# Tuning a nanobody against the helix and strand of an acylphosphatase

The target was the acylphosphatase of Desulfurispirillum indicum, a small enzyme that hydrolyzes acyl phosphates. The site was a helix and the strand running beside it.

Target sequence: MQTLCYIVRGKVQGVGFRYFVHGVAQAMGIAGTVENLPDGSVRIYACLDEADQATFKARVAAGPPLSRVDEIEERKVQAHAFEGFRIVG

Starting nanobody (VHH): QVQLQESGGGLVQAGGSLRLSCAASGRTSDIFLMGWFRQAPGKEREFVAAILTVEDIAYDADSVKGRFAISRDNAKNTVYLQMNSLKPEDTAVYYCAAITKGRFSRYERGYDYWGQGTQVTVSS

Co-folded model of the target and the binder:
Amino acid sequence: MQTLCYIVRGKVQGVGFRYFVHGVAQAMGIAGTVENLPDGSVRIYACLDEADQATFKARVAAGPPLSRVDEIEERKVQAHAFEGFRIVG
Amino acid sequence: QVQLQESGGGLVQAGGSLRLSCAASGRTSDIFLMGWFRQAPGKEREFVAAILTVEDIAYDADSVKGRFAISRDNAKNTVYLQMNSLKPEDTAVYYCAAITKGRFSRYERGYDYWGQGTQVTVSS
Repeated sequence: MQTLCYIVRGKVQGVGFRYFVHGVAQAMGIAGTVENLPDGSVRIYACLDEADQATFKARVAAGPPLSRVDEIEERKVQAHAFEGFRIVG
Repeated sequence: QVQLQESGGGLVQAGGSLRLSCAASGRTSDIFLMGWFRQAPGKEREFVAAILTVEDIAYDADSVKGRFAISRDNAKNTVYLQMNSLKPEDTAVYYCAAITKGRFSRYERGYDYWGQGTQVTVSS
């Protein structure tokens, strides 16, 4: 179990993207957060087993119908305990 | 280490079709995204289409939407680009490319591995 930070760029704000990510995380049993950033990107913190990482990224990259995901960057960060998966901004 | 080999390029009349193939070899279990870029003479290399190796989710550029389709053989490390309704402006060298880490990108700079390219020429 690792804590990962994803920065998602593209047409990802104002298109239901955070609710989409929340749905993916709930279906996969993933704890973390999703947040709109001022620069137009979306930041995701997720606690993931290694086995789930590729699937989670693939589903996030698909996005909801009105979105366009152009780039996802991934970084390992310090372990953090999250209670469920929450939209925080 | 991943090696990519394109095939299927050639000369075709406008309105015609071609299917490009890209076979990956080496450490292919690390591949997350495979795709196609193209470069016409005097222009920058541009994104055409890509497919995720997980769940076979495809992405394509607006310029080819509805005409080109990317697909993957689930049993092989091979992707295909079906090109239909070809136009002279589709003339370019087509490059296969791959990303092996958990990064997704539509930008050339995001791809770790590249093929040598295959020429597609569409005559009027």

Nothing was measured here: both the structures and the effects of the mutations came from computational prediction. Residues are numbered sequentially along each chain rather than by an antibody scheme, and every mutation was in the nanobody.

At the start, F32 of CDR1 and several CDR2 residues lay against the target's helix, between A54 and A62. CDR3 followed the target's strand from R68 to E74. Each mutant was built on the running best and compared with it.

## The end of the helix and the neighboring strand

Binding with Y to F at position 59 and G to L at position 102 was predicted to worsen. The binder's Y59 had rested on target A61 and hydrogen bonded to the backbone of A62, while G102 had grazed target K57 and E74. Phenylalanine lacks the hydroxyl for that bond, and leucine adds bulk close to the target. The mutant had no reliable pose, and either change could have been responsible.

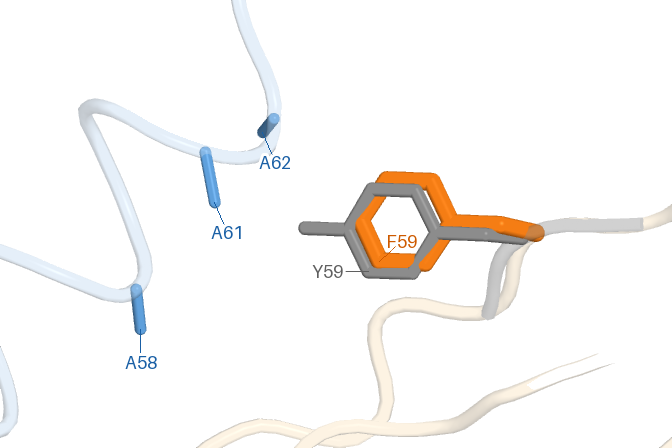
Y to F at position 59, overlaid on the earlier pose near target A58, A61 and A62, with the old side chain gray, the new one orange and target residues blue. These views use one predicted model apiece and draw its polar contacts as dashes; some don't hold up in repeat predictions, and the text doesn't count them.

F to W at position 104 left the binder's predicted hold looser than that of the running best. F104 had bridged helix and strand, contacting target A61, V69, D70 and I72 while its backbone hydrogen bonded to that of I72. With tryptophan, the placement became uncertain. The larger ring may have fitted this mostly nonpolar patch poorly.

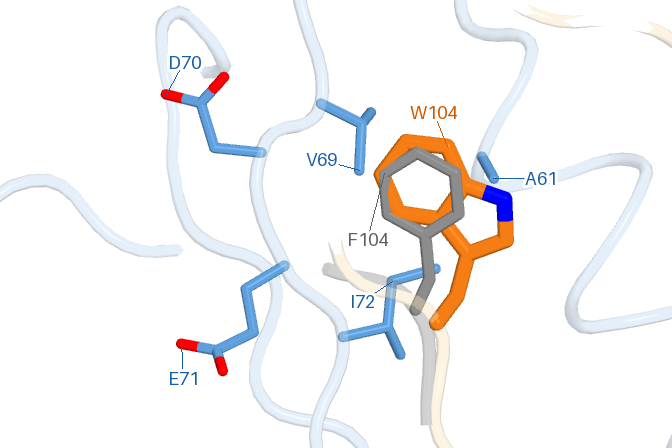
F to W at position 104, with target A61, V69, D70, E71 and I72.

Applied to the running best, F to L at position 104 with Y to W at position 107 was computed to strongly disfavor binding. Leucine kept the greasy character of F104 but gave up its flat ring. Tryptophan enlarged a side chain that had lain across target D70 and E71, and removed its hydroxyl. No dependable pose emerged, and the two effects could not be separated.

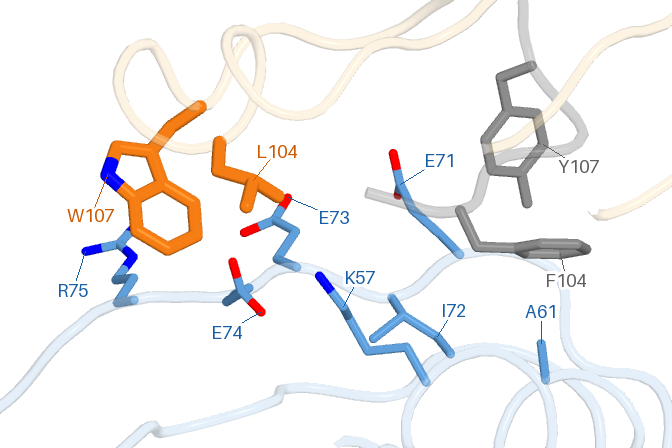
F to L at position 104 and Y to W at position 107, overlaid on the earlier pose near target K57, A61 and E71 through R75.

Modelled binding with F to Y at position 104 worsened. The only addition was a hydroxyl, yet the binder no longer settled clearly on the site. A hydroxyl among target A61, V69 and I72 would need both room and a hydrogen bond partner, and it may have lacked either.

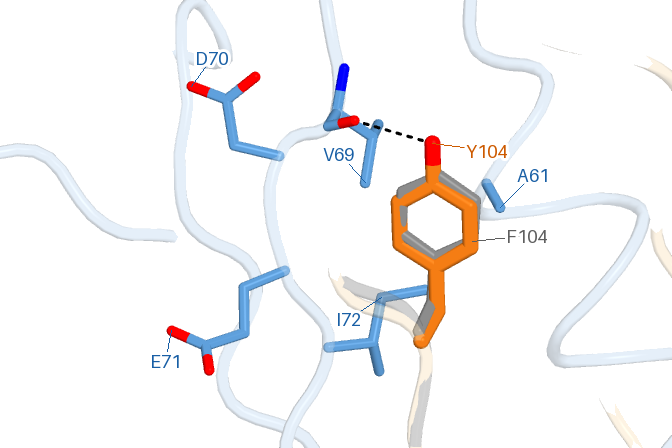
F to Y at position 104, with target A61 and V69 through I72.

R to L at position 103 with F to H at position 104 made the predicted grip much looser, with no trustworthy pose. The binder's R103 had only brushed target I72, whereas F104 had sat firmly against it. A smaller, more polar ring plausibly suited that patch badly, though losing the arginine may also have mattered.

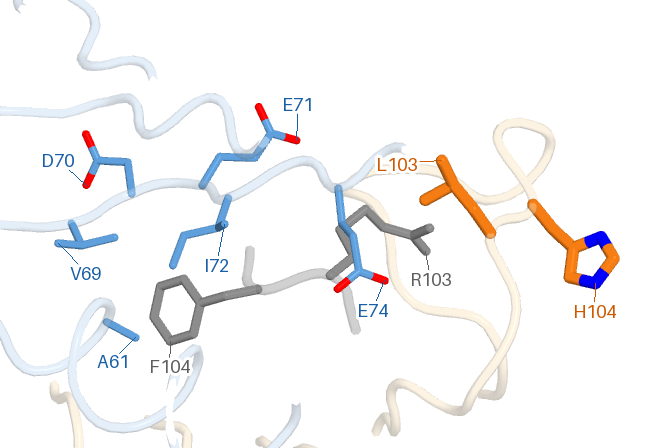
R to L at position 103 and F to H at position 104, overlaid on the earlier pose near target A61, V69 through I72, and E74.

On the running best, S to V at position 105 with R to S at position 106 disfavored binding in the prediction. S105 had made only glancing contact with target D70 and E71. R106 had lain against target R68 and D70, hydrogen bonded to the backbone of V69, and held D70 through both a salt bridge and a backbone pairing. Serine has neither that reach nor that charge, although the valine could also have contributed. The new pose was unresolved.

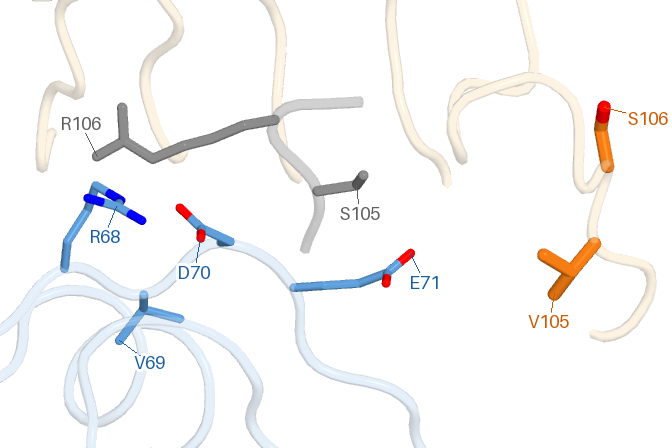
S to V at position 105 and R to S at position 106, overlaid on the earlier pose near target R68 through E71.

Binding with R to Y at position 109 was predicted to worsen sharply. The arginine's one contact had been a salt bridge to target E71, which a neutral tyrosine cannot form, and the mutant found no convincing pose. Since this mutation came alone, it suggested that a positive charge facing the acidic strand was valuable.

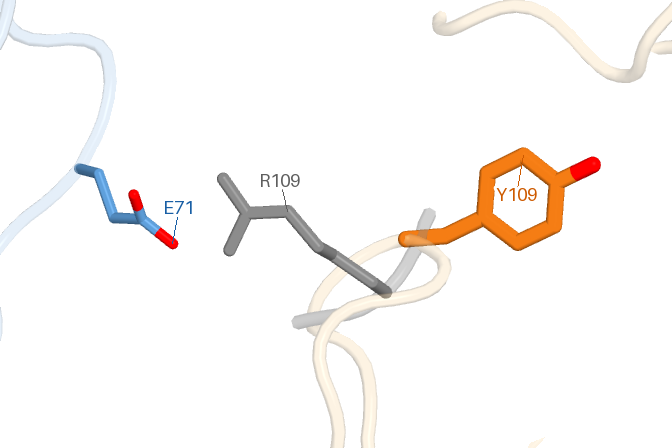
R to Y at position 109, overlaid on the earlier pose beside target E71.

## CDR2 along the helix

D to G at position 56 with Y to V at position 59 tightened the predicted hold, and this mutant became the running best. The binder's position 56 had no consistent target contact before or after. V59 largely lost the tyrosine's contacts with target A61 and A62, so the contacts did not explain the gain. Glycine might have eased the CDR2 turn, but neither mutation was tested alone here.

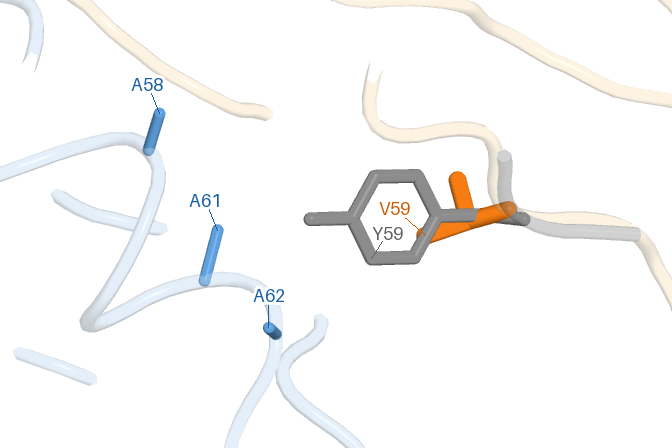
Y to V at position 59, with target A58, A61 and A62.

Applied to the running best, L to S at position 52 with A to T at position 58 was computed to strongly favor binding, and both were carried forward. L52 had pressed on target A58, which serine only skimmed, and the binder's own position 58 stayed clear of the target. The gains appeared elsewhere: binder F32 reached target A58, E55 met target T55, and Y107 hydrogen bonded to target D70. The pair may have let the loops settle differently against the site, with each mutation's share unknown.

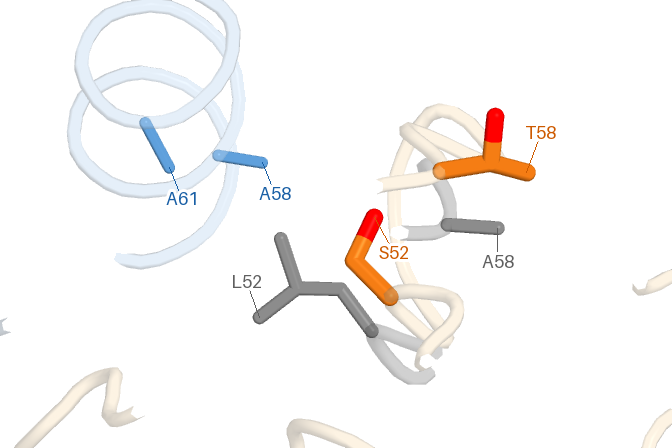
L to S at position 52 and A to T at position 58, with target A58 and A61.

Predicted binding with I to F at position 57 and Y to T at position 107 worsened greatly. The binder's I57 had sat on target A58 and A62, a low alanine surface where a phenyl ring might have been too bulky. Threonine was probably too short to reproduce both the packing of Y107 on target D70 and E71 and its hydrogen bond. With both sides of the interface altered and no clear pose, the cause stayed open.

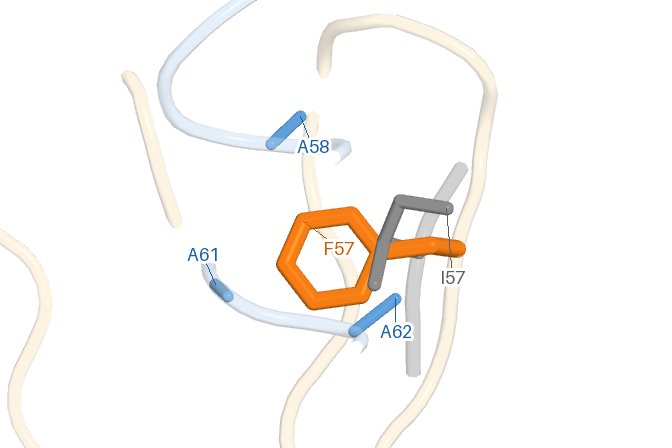
I to F at position 57, with target A58, A61 and A62.

## Aromatic side chains on the strand and helix

Y to L at position 107 with E to A at position 108 left the modelled hold far looser than the running best's. L107 still lay against target E71 but lost both the packing and the hydrogen bond with D70. The binder's position 108 made no lasting contact in either form. That pointed toward the missing tyrosine, although the glutamate could have helped to shape CDR3.

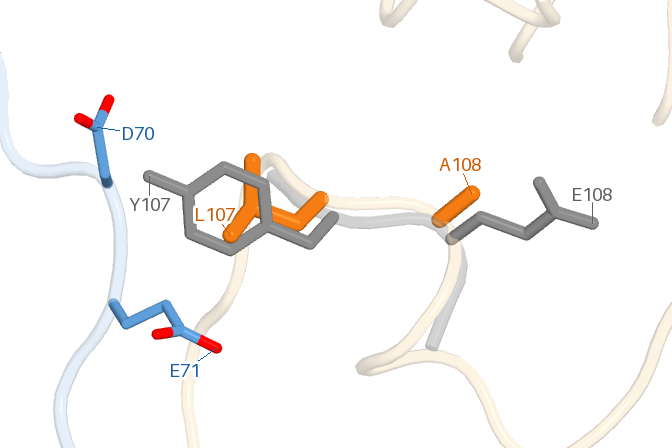
Y to L at position 107 and E to A at position 108, with target D70 and E71.

On the running best, V to Y at position 59 favored binding in the prediction and was kept. Valine had hardly reached target A61, whereas the restored tyrosine covered A61 and A62 and hydrogen bonded to the backbone of target A58. Binder I57 shifted from target A62 to R59, E55 left target T55, and R106 lost its salt bridge to target D70. The tyrosine's reach apparently outweighed those losses. This also hinted that G56 had driven the earlier gain, although the surrounding loop had since changed.

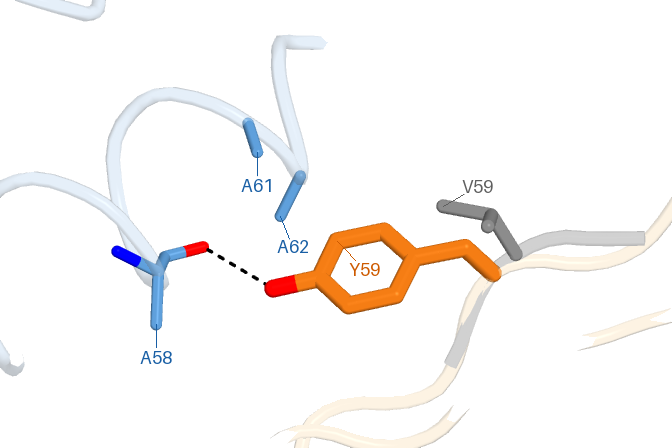
V to Y at position 59, with target A58, A61 and A62.

Binding with F to I at position 32 was predicted to worsen. The phenylalanine in CDR1 had spanned target A54, K57 and A58, while isoleucine kept no regular contact. Both are hydrophobic, so the difference was probably shape: a long, flat ring can cover two alanines and the stem of a lysine.

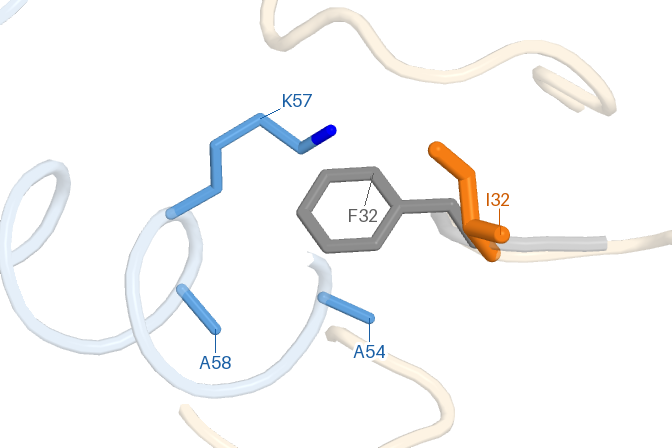
F to I at position 32, with target A54, K57 and A58.

## Close quarters around CDR3 and the CDR2 tip

S to K at position 105 loosened the computed hold substantially and left the pose uncertain. The serine had just grazed target D70 and E71, so a positive charge might have seemed a natural match. The slight contacts did not explain the loss, but a long side chain may have crowded the loop where it paired with the strand.

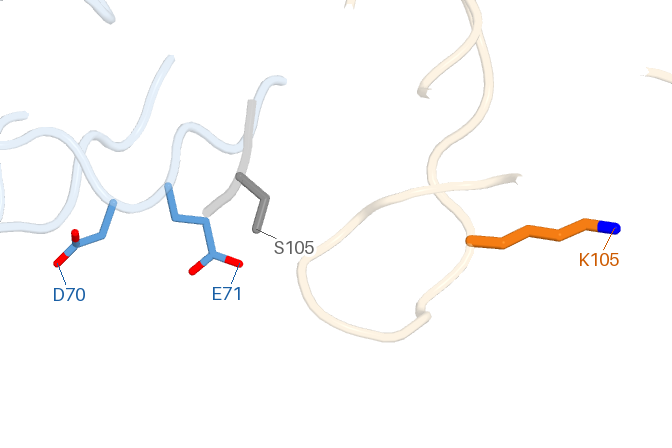
S to K at position 105, overlaid on the earlier pose beside target D70 and E71.

Applied to the running best, G to T at position 102 was predicted to strongly disfavor binding, again without a reliable pose. The glycine had passed lightly over target K57, I72, E73 and E74. There may have been no room for a side chain, or the loop may have needed backbone angles that glycine adopts most easily. Either reading also fitted the earlier mutant carrying leucine there.

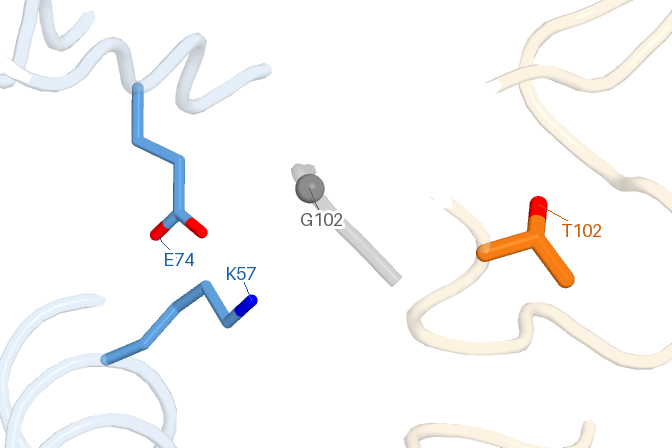
G to T at position 102, overlaid on the earlier pose near target K57 and E74.

Modelled binding with I to T at position 57 and F to K at position 104 worsened markedly, and no placement was convincing. The binder's I57 had rested on target A58 and R59, and threonine offered less nonpolar surface. Lysine brought a charge to the patch around target A61, V69 and I72. That was a likely cost, given the other results at position 104, though this pair could not isolate it.

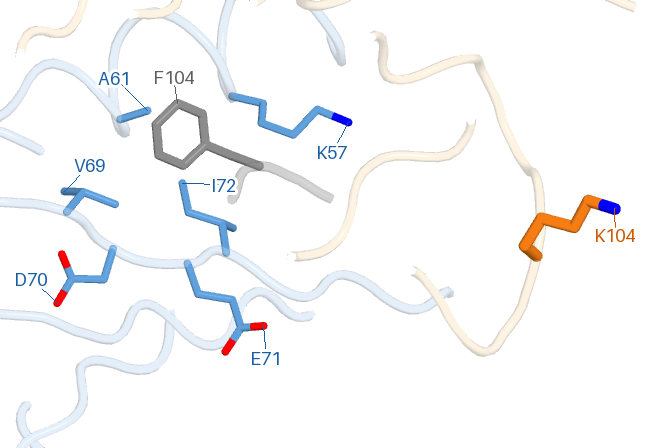
F to K at position 104, overlaid on the earlier pose near target K57, A61 and V69 through I72.

V to T at position 54 with E to Y at position 55 left the predicted hold looser than the running best's. The binder's V54 had touched target A54, and E55 had formed a salt bridge with target R59. Both new side chains leaned on target T55 instead. That packing apparently did not repay the loss of a charge pair and a nonpolar contact.

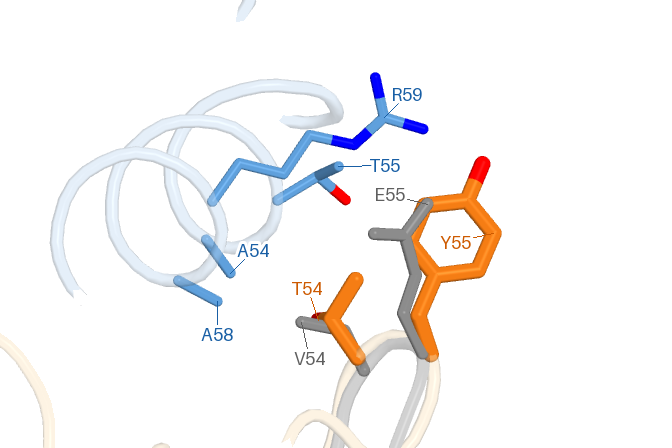
V to T at position 54 and E to Y at position 55, with target A54, T55, A58 and R59.

On the running best, S to N at position 105 with R to Q at position 106 was computed to strongly disfavor binding. Even without its salt bridge, R106 had packed on target R68 and D70 and hydrogen bonded to the backbones of V69 and D70. Glutamine is shorter and neutral, and asparagine enlarged the serine that had skimmed target D70 and E71. Either could have caused the loss of a dependable pose.

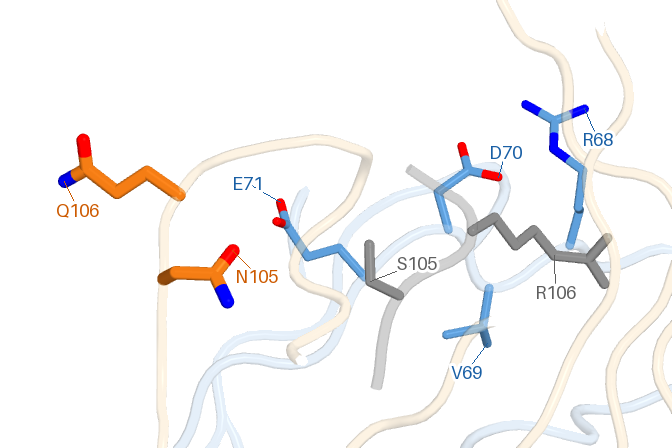
S to N at position 105 and R to Q at position 106, overlaid on the earlier pose near target R68 through E71.

## The whole interface

The best design overall carried L to S at position 52, D to G at position 56 and A to T at position 58, with the original tyrosine back at position 59. Its interface was modelled with confidence, and it was predicted to bind far better than the start.

Final nanobody: QVQLQESGGGLVQAGGSLRLSCAASGRTSDIFLMGWFRQAPGKEREFVAAISTVEGITYDADSVKGRFAISRDNAKNTVYLQMNSLKPEDTAVYYCAAITKGRFSRYERGYDYWGQGTQVTVSS

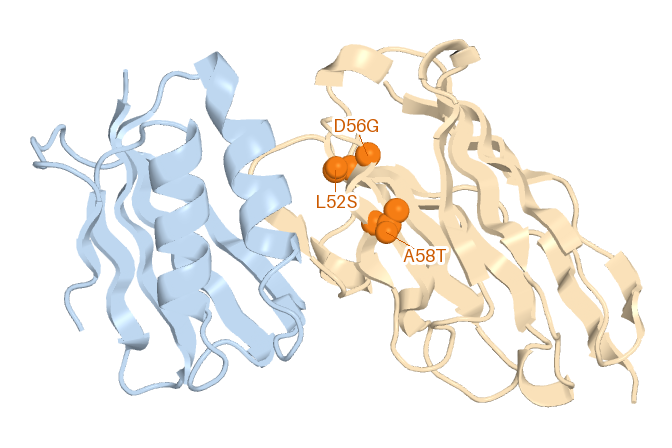
The whole final complex, with the target pale blue, the binder pale orange and the side chains that differ from the start as orange spheres.

Along the target's strand, the predictions favored the original CDR3. That meant phenylalanine at binder position 104 between target A61, V69 and I72, arginine at 106 along R68 to D70, tyrosine at 107 over D70 and E71, and arginine at 109 paired with E71. The evidence was cleanest for 104 and 109, since 106 and 107 were only changed alongside other mutations.

On the target's helix, they favored a phenyl ring at binder position 32 and tyrosine at 59, whose hydroxyl could reach the backbone. Less directly, they supported aliphatic side chains at 54 and 57 and glutamate at 55 facing target R59. The lasting gains came from S52, G56 and T58, all CDR2 residues with little or no target contact.

The predictions argued against larger or more polar rings at binder position 104, losing the charge at 109, and adding bulk at G102 or S105, where even a light contact seemed to leave little room for change.